# Reshaping a minibinder against a Roadblock/LAMTOR2 domain

The starting design was a 70-residue minibinder with three strands and two helices. Its first and third strands paired with target strands through backbone hydrogen bonds, while its second helix lay against a target helix. The target was a Roadblock/LAMTOR2 domain-containing protein.

Target sequence: MSVDGFAFTSELPGSTEERRVSATAAAMLALGEQTANEFEHGGLERVFVEGADGYTIVTSAGPEAVLAAIAGKDAKLGLIFLQMGRTAESVKEAMA

Starting design: MRIEVYVGANSIVFFFFEDDGSYLVIYIILFGKKNSKFLEKLKERFEKASSKGDDNILEEFLEIFSKFLQ

This is the structural model for those sequences.
């Protein structure tokens, strides 16, 4: 699949949105970790939320980074899980 | 496919838009004292590398990210 266009900007459209996503992702991870521990699922791998029109997936990437993916209903979930896993591992290694 | 990259105060955000209307947004959220300096270096690198393949941009980010932290 080819890239039809690429754009870079130094300003995120809304700093409030960045803070909201960060807080939401942290809360999801904290509850996910508590849940995995309580029910003896082992180490948390990811938190996956499915809504009627989309998905949110959150995972940690080491102690100083978090990845959050937000996708529409038609997203290729298998590819997203794979890419997030690779990204999280690489970020964790780079920050180790 | 269209890719947009934004650098925020403590995150890097990738927007991926497909021709069929599907989308994916990835936030890489960084904590810690070094995040702003690291983000400024990434901003400079992305400004220089303005065109890449869709599968390669996340892998390129991982390579760049690894080099700056090692």
């Amino acid at each position: 699949m080819s890239v039809d266009g690429f754009a870079f900007t130094s300003e995120l459209p809304g700093s409030t949105e960045e803070r909201r996503v960060s807080a939401t992702a942290a809360a999801m991870l904290a509850l996910g970790e508590q849940t995995a521990n309580e029910f003896e699922h082992g180490g948390l791998e990811r938190v996956f939320v499915e809504g009627a029109d989309g998905y949110t997936i959150v995972t940690s990437a080491g102690p100083e980074a978090v990845l959050a993916a937000i996708a529409g209903k038609d997203a290729k979930l298998g590819l997203i899980f794979l890419q997030m896993g690779r990204t999280a591992e690489s970020v964790k290694e780079a920050m180790a | 496919m269209r890719i947009e990259v934004y650098v925020g105060a403590n995150s890097i955000v990738f927007f991926f838009f497909e021709d069929d209307g599907s989308y994916l947004v990835i936030y890489i959220i960084l904590f810690g004292k070094k995040n702003s300096k690291f983000l400024e270096k990434l901003k400079e690198r992305f400004e220089k590398a303005s065109s890449k393949g869709d599968d390669n941009i996340l892998e390129e980010f991982l390579e760049i990210f690894s080099k700056f932290l090692q």

All structures and binding effects here were inferred by computation, not observed. Each variant was built on, and compared with, the best design so far, called the template. Residues belong to the binder unless assigned to the target.

## Phenylalanine in place of Tyr27, tryptophan in place of Phe61, arginine in place of Leu62

This variant ranked far worse than the starting design. Tyr27, on the third strand, had hydrogen-bonded to target Glu17, which phenylalanine cannot do, and arginine put a charge where Leu62 had met target Thr87 and Ser90. No reliable pose emerged, so these explanations remained tentative.

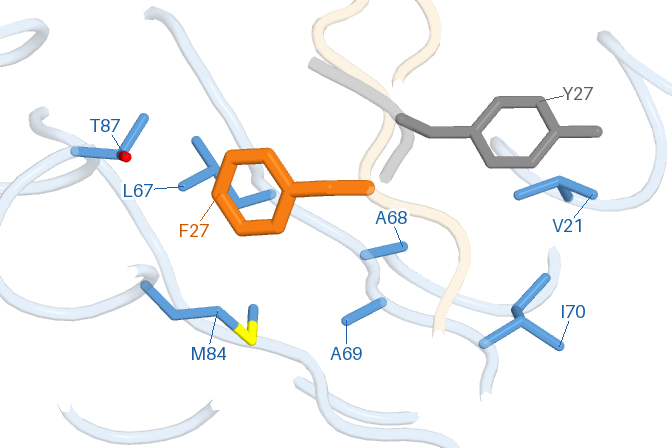
Phenylalanine in place of Tyr27, overlaid on the earlier pose near target Val21 and Ile70, with the old side chain gray, the new orange and target residues blue. Throughout, dashed lines are the polar contacts of just the one model drawn; the text counts only contacts that most of the models share.

## Leucine in place of Phe14, tyrosine in place of Leu24, proline in place of Glu40

The variant ranked about level with the template, which stayed. Tyr24 kept leucine's contact with target Ile80 and also reached Ala71, but the pose shifted and Met1 lost backbone bonds to the target. Positions 14 and 40 made no steady contact before or after.

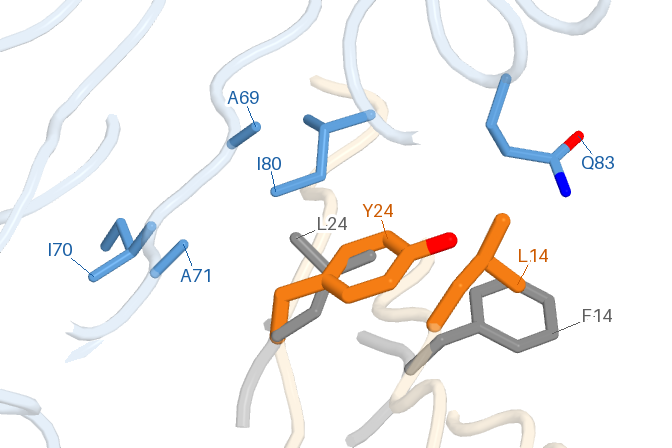
Tyrosine in place of Leu24 and leucine in place of Phe14, with target Ala71 and Ile80.

## Phenylalanine in place of Asp19 and Asp54, asparagine in place of Leu30, tyrosine in place of Ser51

These mutations were expected to reduce affinity. Removing Asp19 ended a likely repulsion from target Asp4, and Phe54 met target Ile80 in a shifted pose. However, polar Asn30 gave up leucine's hydrophobic contact with target Met95, and Met1 again lost backbone bonds.

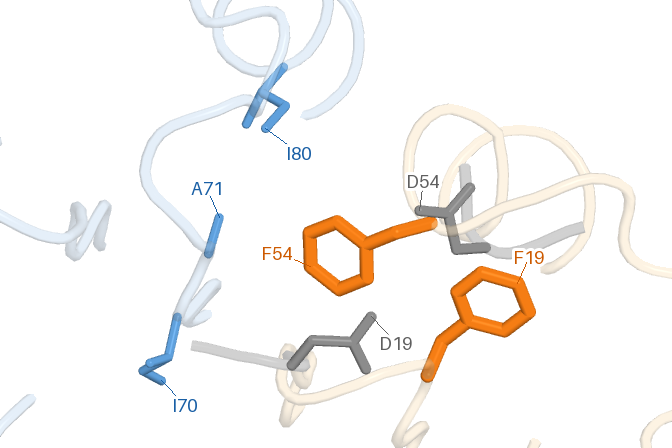
Phenylalanine in place of Asp54 and Asp19 near target Ile80, with the old binder overlaid on the new pose.

## Isoleucine in place of Met1, leucine in place of Tyr23, valine in place of Tyr27 and Ser50

This combination scored far below the template and could not be placed with confidence. Both tyrosines had rested against target Ile70, so smaller side chains may have left that strand poorly covered.

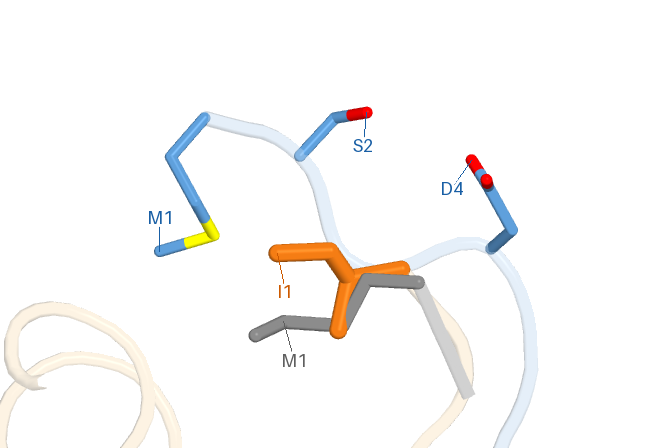
Isoleucine in place of Met1, with target Met1, Ser2 and Asp4.

## Leucine in place of Gly8, phenylalanine in place of Asn35, lysine in place of Ser66

The variant ranked better and became the template. Leu8 leaned on target Glu18, which glycine had only grazed. Phe35, in the first helix, newly reached target Glu64 and Met95, and Lys66 settled against target Ala94. The added nonpolar surface plausibly outweighed Met1's lost bonds as the pose shifted.

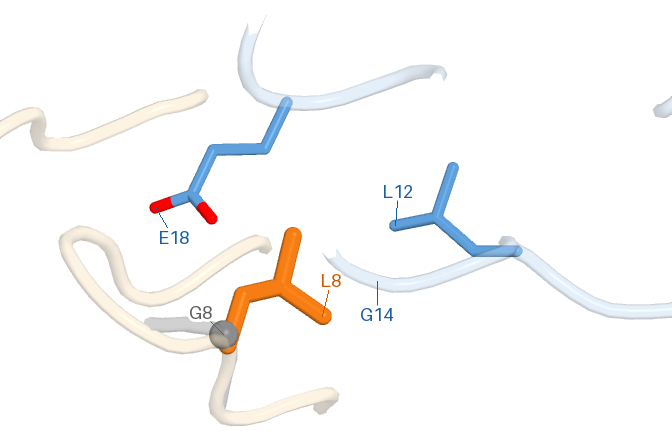
Leucine in place of Gly8, with target Leu12, Gly14 and Glu18.

## Arginine in place of Leu8, asparagine in place of Asp19, phenylalanine in place of Ser22 and Lys66

Here the design ranked worse. Arg8 hydrogen-bonded to target Ser15, and Phe22 reached target Ala71. But the pose moved, Phe66 left target Ala94 and Phe35 left target Glu64, losses that may have cancelled the gains.

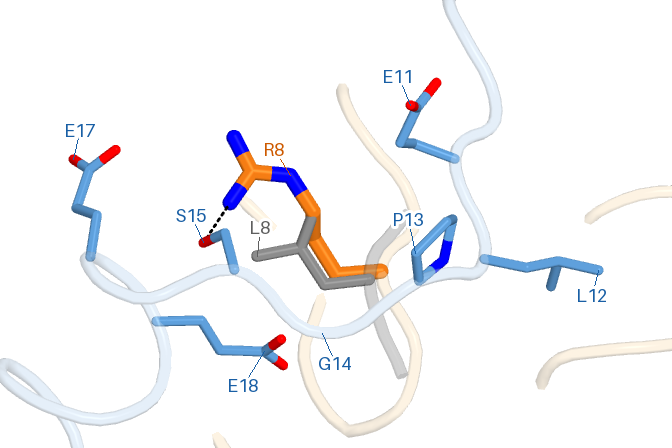
Arginine in place of Leu8, with target Glu11, Ser15 and Glu18.

## Proline in place of Ala9, lysine in place of Asn10 and Phe31, tyrosine in place of Leu24

Together these were expected to enhance affinity, and they were carried forward. Pro9 lost a backbone bond to target Glu18, but Lys10 kept its own, as Lys31 did with target Glu64. Positive charge near these glutamates may have helped, although neither lysine formed a salt bridge. Tyr24 again added target Ala71, Phe16 reached target Gln83, and Asp20 paired with target Lys76.

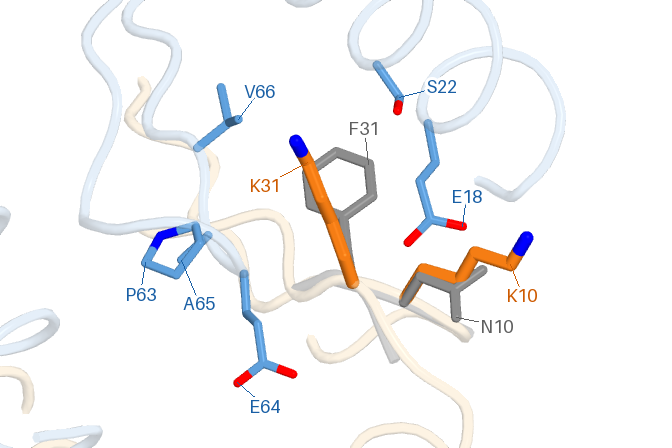
Lysine in place of Phe31 and Asn10, with target Glu64 and Glu18.

## Glutamate in place of Lys10, methionine in place of Phe16, aspartate in place of Tyr24

The result scored far below the new template. Asp24 bonded to the backbone of target Gly72 but abandoned hydrophobic Ile80, while Met16 lost target Gln83. Glu10 kept its backbone bond to target Glu18, though the like charges probably suited each other poorly.

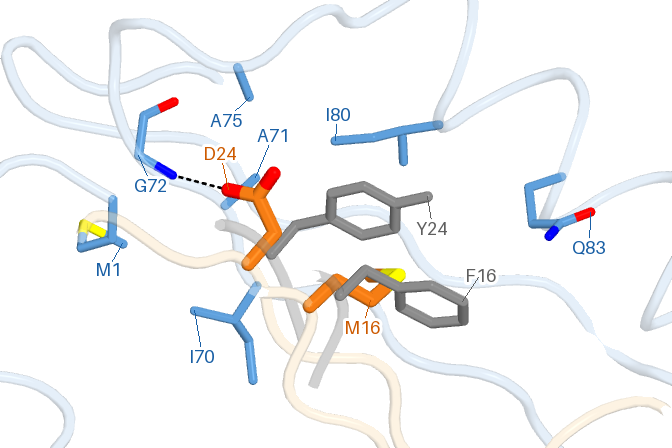
Aspartate in place of Tyr24 and methionine in place of Phe16, with target Gly72, Ile80 and Gln83.

## Leucine in place of Phe16, tyrosine in place of Lys31, arginine in place of Lys34, glutamine in place of Phe65

This variant ranked far worse. Arg34 preserved a salt bridge with target Glu64, and Tyr31 added contact with target Val66. The likelier costs were Leu16, which only brushed target Gln83, and polar Gln65, which lost the aromatic contact with target Met95.

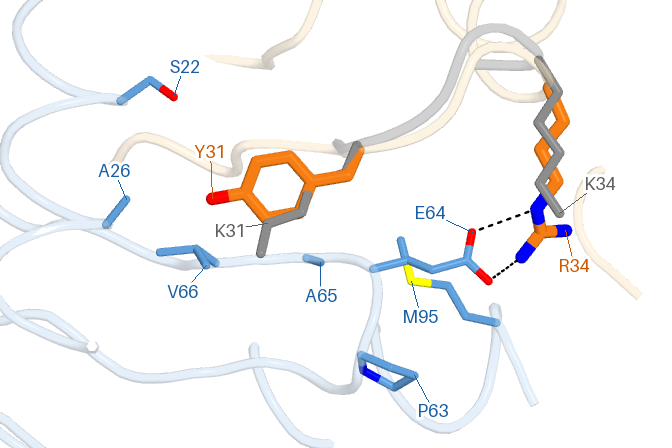
Tyrosine in place of Lys31 and arginine in place of Lys34, with target Glu64 and Val66.

## Phenylalanine in place of Leu8, glycine in place of Tyr23, lysine in place of Leu69

Affinity was expected to fall sharply. Phe8 additionally touched target Ser15, but neighboring Lys10 and Ser11 lost their backbone bonds to target Glu18. Gly23 lost tyrosine's contact with target Asp4 and may have loosened the strand, while Lys69 gave up target Met95.

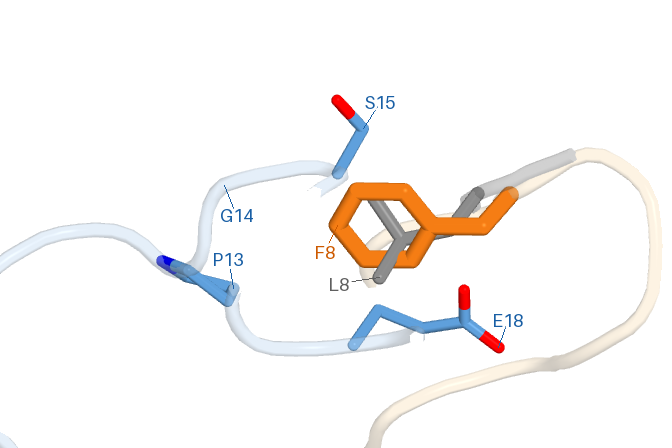
Phenylalanine in place of Leu8, with target Pro13, Gly14, Ser15 and Glu18.

## Leucine in place of Tyr23, glutamate in place of Tyr24, histidine in place of Tyr27, isoleucine in place of Leu62

The design scored far below the template. His27 maintained the strand pairing with target Ala68, but Glu24 lost target Ile80, Leu23 made only glancing contacts, and Ile62 left target Ser90. As with aspartate, an acid at position 24 seemed ill matched to the nonpolar patch.

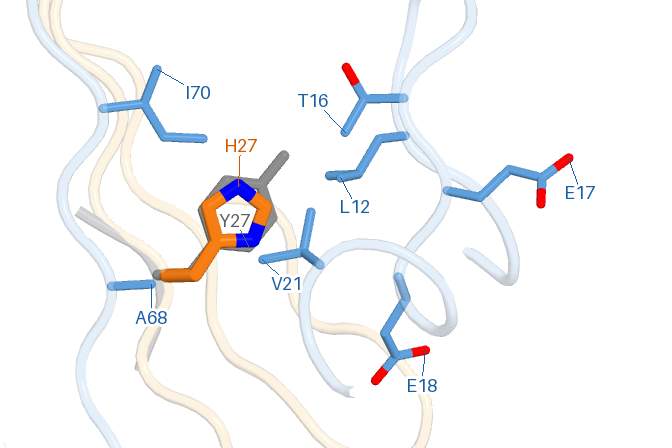
Histidine in place of Tyr27, with target Val21, Ala68 and Ile70.

## Histidine in place of Lys34 and Leu58, methionine in place of Phe35

These mutations ranked far worse. The pose shifted, and none of the new side chains held a steady contact. Histidine, usually uncharged, lost Lys34's salt bridge to target Glu64, and flexible methionine did not reproduce Phe35's fit against target Glu64 and Met95.

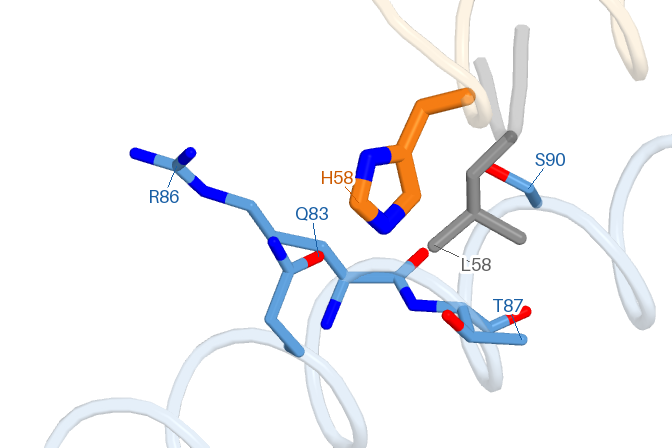
Histidine in place of Leu58 near target Gln83 and Thr87, with the old binder overlaid on the new pose.

## Valine in place of Leu8, leucine in place of Lys10, glutamate in place of Lys31

A large reduction in affinity was predicted. Val8 traded target Pro13 and Gly14 for Thr9 and Leu12 in a shifted pose. Positions 10 and 31 kept their backbone bonds, so charge was a plausible cause: both lysines were gone, and Glu31 sat against target Glu64.

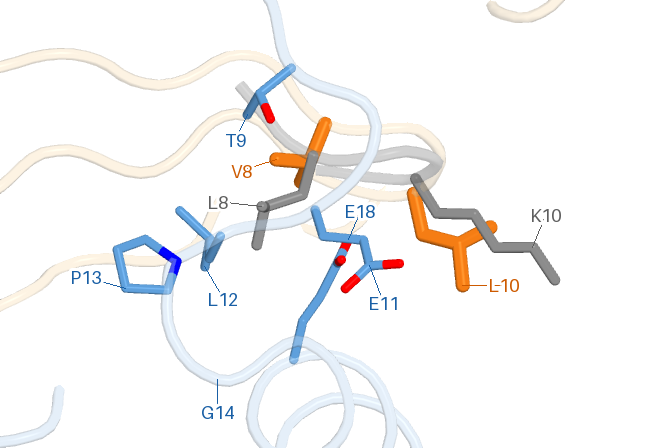
Valine in place of Leu8 and leucine in place of Lys10, with target Thr9, Leu12 and Glu18.

## Tyrosine in place of Phe16 and Leu30, alanine in place of Leu69

The variant scored below the template. Tyr16 retained target Gln83. Tyr30 gained a hydrogen bond to target Glu64, but Lys34 and Phe35 lost their hold on that residue, and little Ala69 no longer reached target Ala94 or Met95.

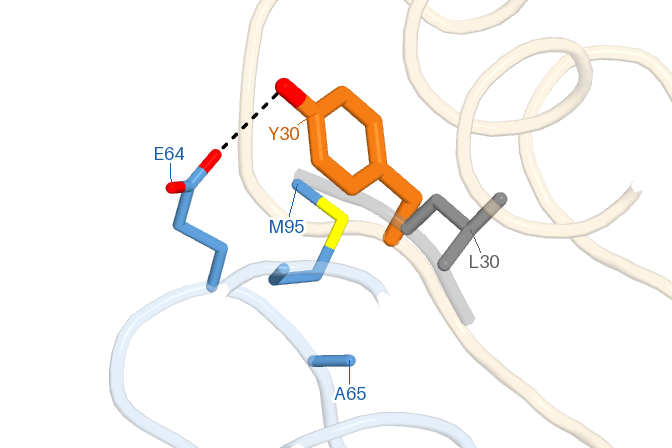
Tyrosine in place of Leu30, with target Glu64, Ala65 and Met95.

## Leucine in place of Ile29, proline in place of Leu30, alanine in place of Ser51

This set ranked better and became the template. Leu29 kept its backbone pairing with target Val66 and added side-chain contact there. Pro30 scarcely touched the target but may have stiffened the strand's end, and Ala51, away from the interface, may have steadied its helix. The pose shifted, with Ile3 now bonding to the backbone of target Asp4.

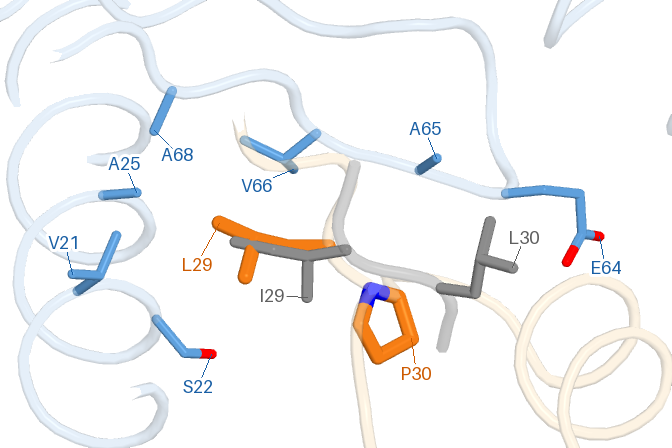
Leucine in place of Ile29 and proline in place of Leu30, with target Ser22, Glu64 and Val66.

## Threonine in place of Ser22, serine in place of Asp55, phenylalanine in place of Leu69

The variant ranked far worse. Phe69 kept leucine's contact with target Met1 and added Gln83, while adjacent Phe68 lost a backbone bond to target Thr87. Thr22 and Ser55 hardly engaged the target, so the contacts did not explain so large a drop.

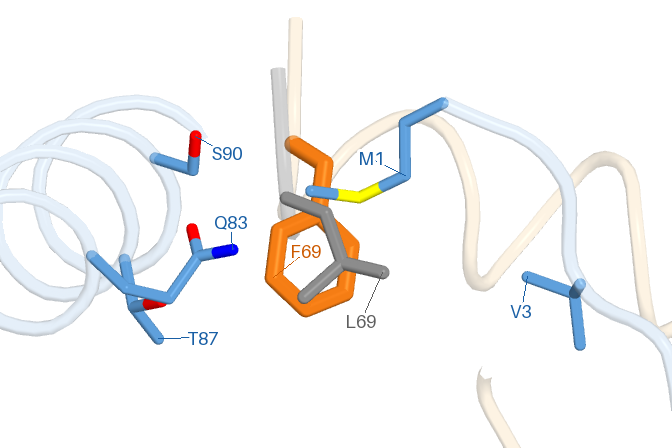
Phenylalanine in place of Leu69, with target Met1, Gln83 and Thr87.

## Threonine in place of Ser22, glutamate in place of Val25, serine in place of Gly32

These mutations were expected to reduce affinity greatly, although Ser32 added a hydrogen bond to target Glu64 and Thr22 met target Asp74. Glu25 kept its backbone pairing with target Ile70, but probably suited that hydrophobic strand less than valine had. Ile3 also lost its bond to target Asp4.

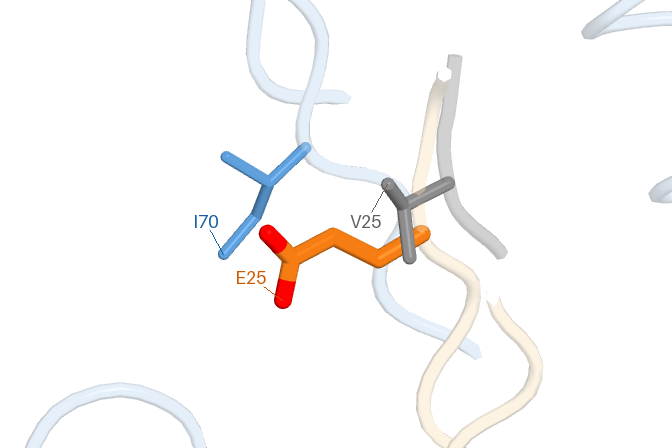
Glutamate in place of Val25, with target Ile70.

## Isoleucine in place of Phe16, glutamate in place of Val25, phenylalanine in place of Leu69

This variant scored below the template. Ile16 lost target Gln83, which Phe69 again reached, and Glu25 again placed a charge beside target Ile70. No single mutation could be assigned the cost.

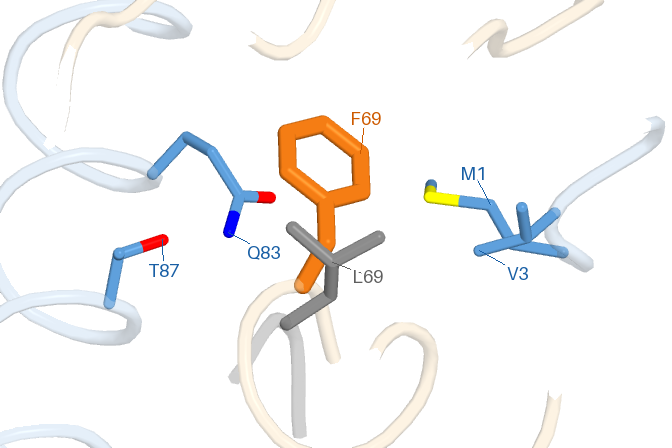
Phenylalanine in place of Leu69, with target Met1, Val3 and Gln83.

## The resulting design and what the target favors

The best design was the template carrying Leu8, Pro9, Lys10, Tyr24, Leu29, Pro30, Lys31, Phe35, Ala51 and Lys66. It ranked far better than the start, with a confidently predicted interface.

Final design: MRIEVYVLPKSIVFFFFEDDGSYYVIYILPKGKKFSKFLEKLKERFEKASAKGDDNILEEFLEIFKKFLQ

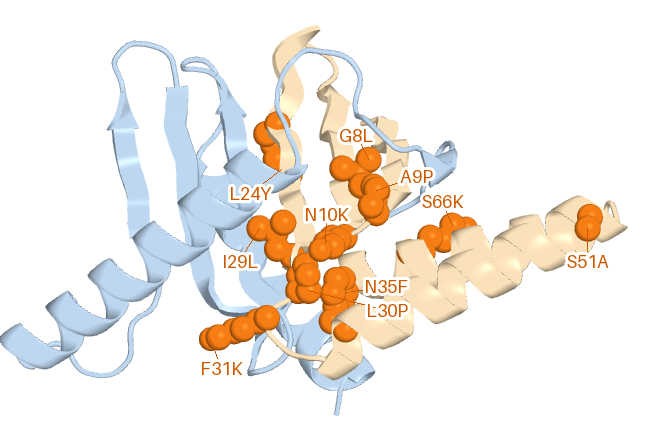
The final complex, with the target pale blue, the binder pale orange and side chains differing from the start as orange spheres.

Because mutations came in groups, preferences at single positions remained inferences. The predictions favored backbone pairing along two edges: Ile3, Val5 and Val7 with target residues 4 to 9, and Val25, Tyr27 and Leu29 with target Ile70, Ala68 and Val66. Hydrophobic helix residues, including Phe46, Phe61 and Phe65, covered target Phe6, with the first two also covering Phe8.

They also favored aromatic rings at position 16 by target Gln83, 24 by target Ile80, 27 by target Val21 and 35 by target Met95, along with leucine at 8 and 69. Around target Glu18 and Glu64, backbone hydrogen bonds with lysines at 10, 31 and 34 fared best.

The predictions argued against acids at 10 and 31, beside those glutamates, or at 24 and 25, along the hydrophobic strand. They also discouraged giving up the aromatic anchors, or adding a side-chain hydrogen bond at the expense of neighboring contacts.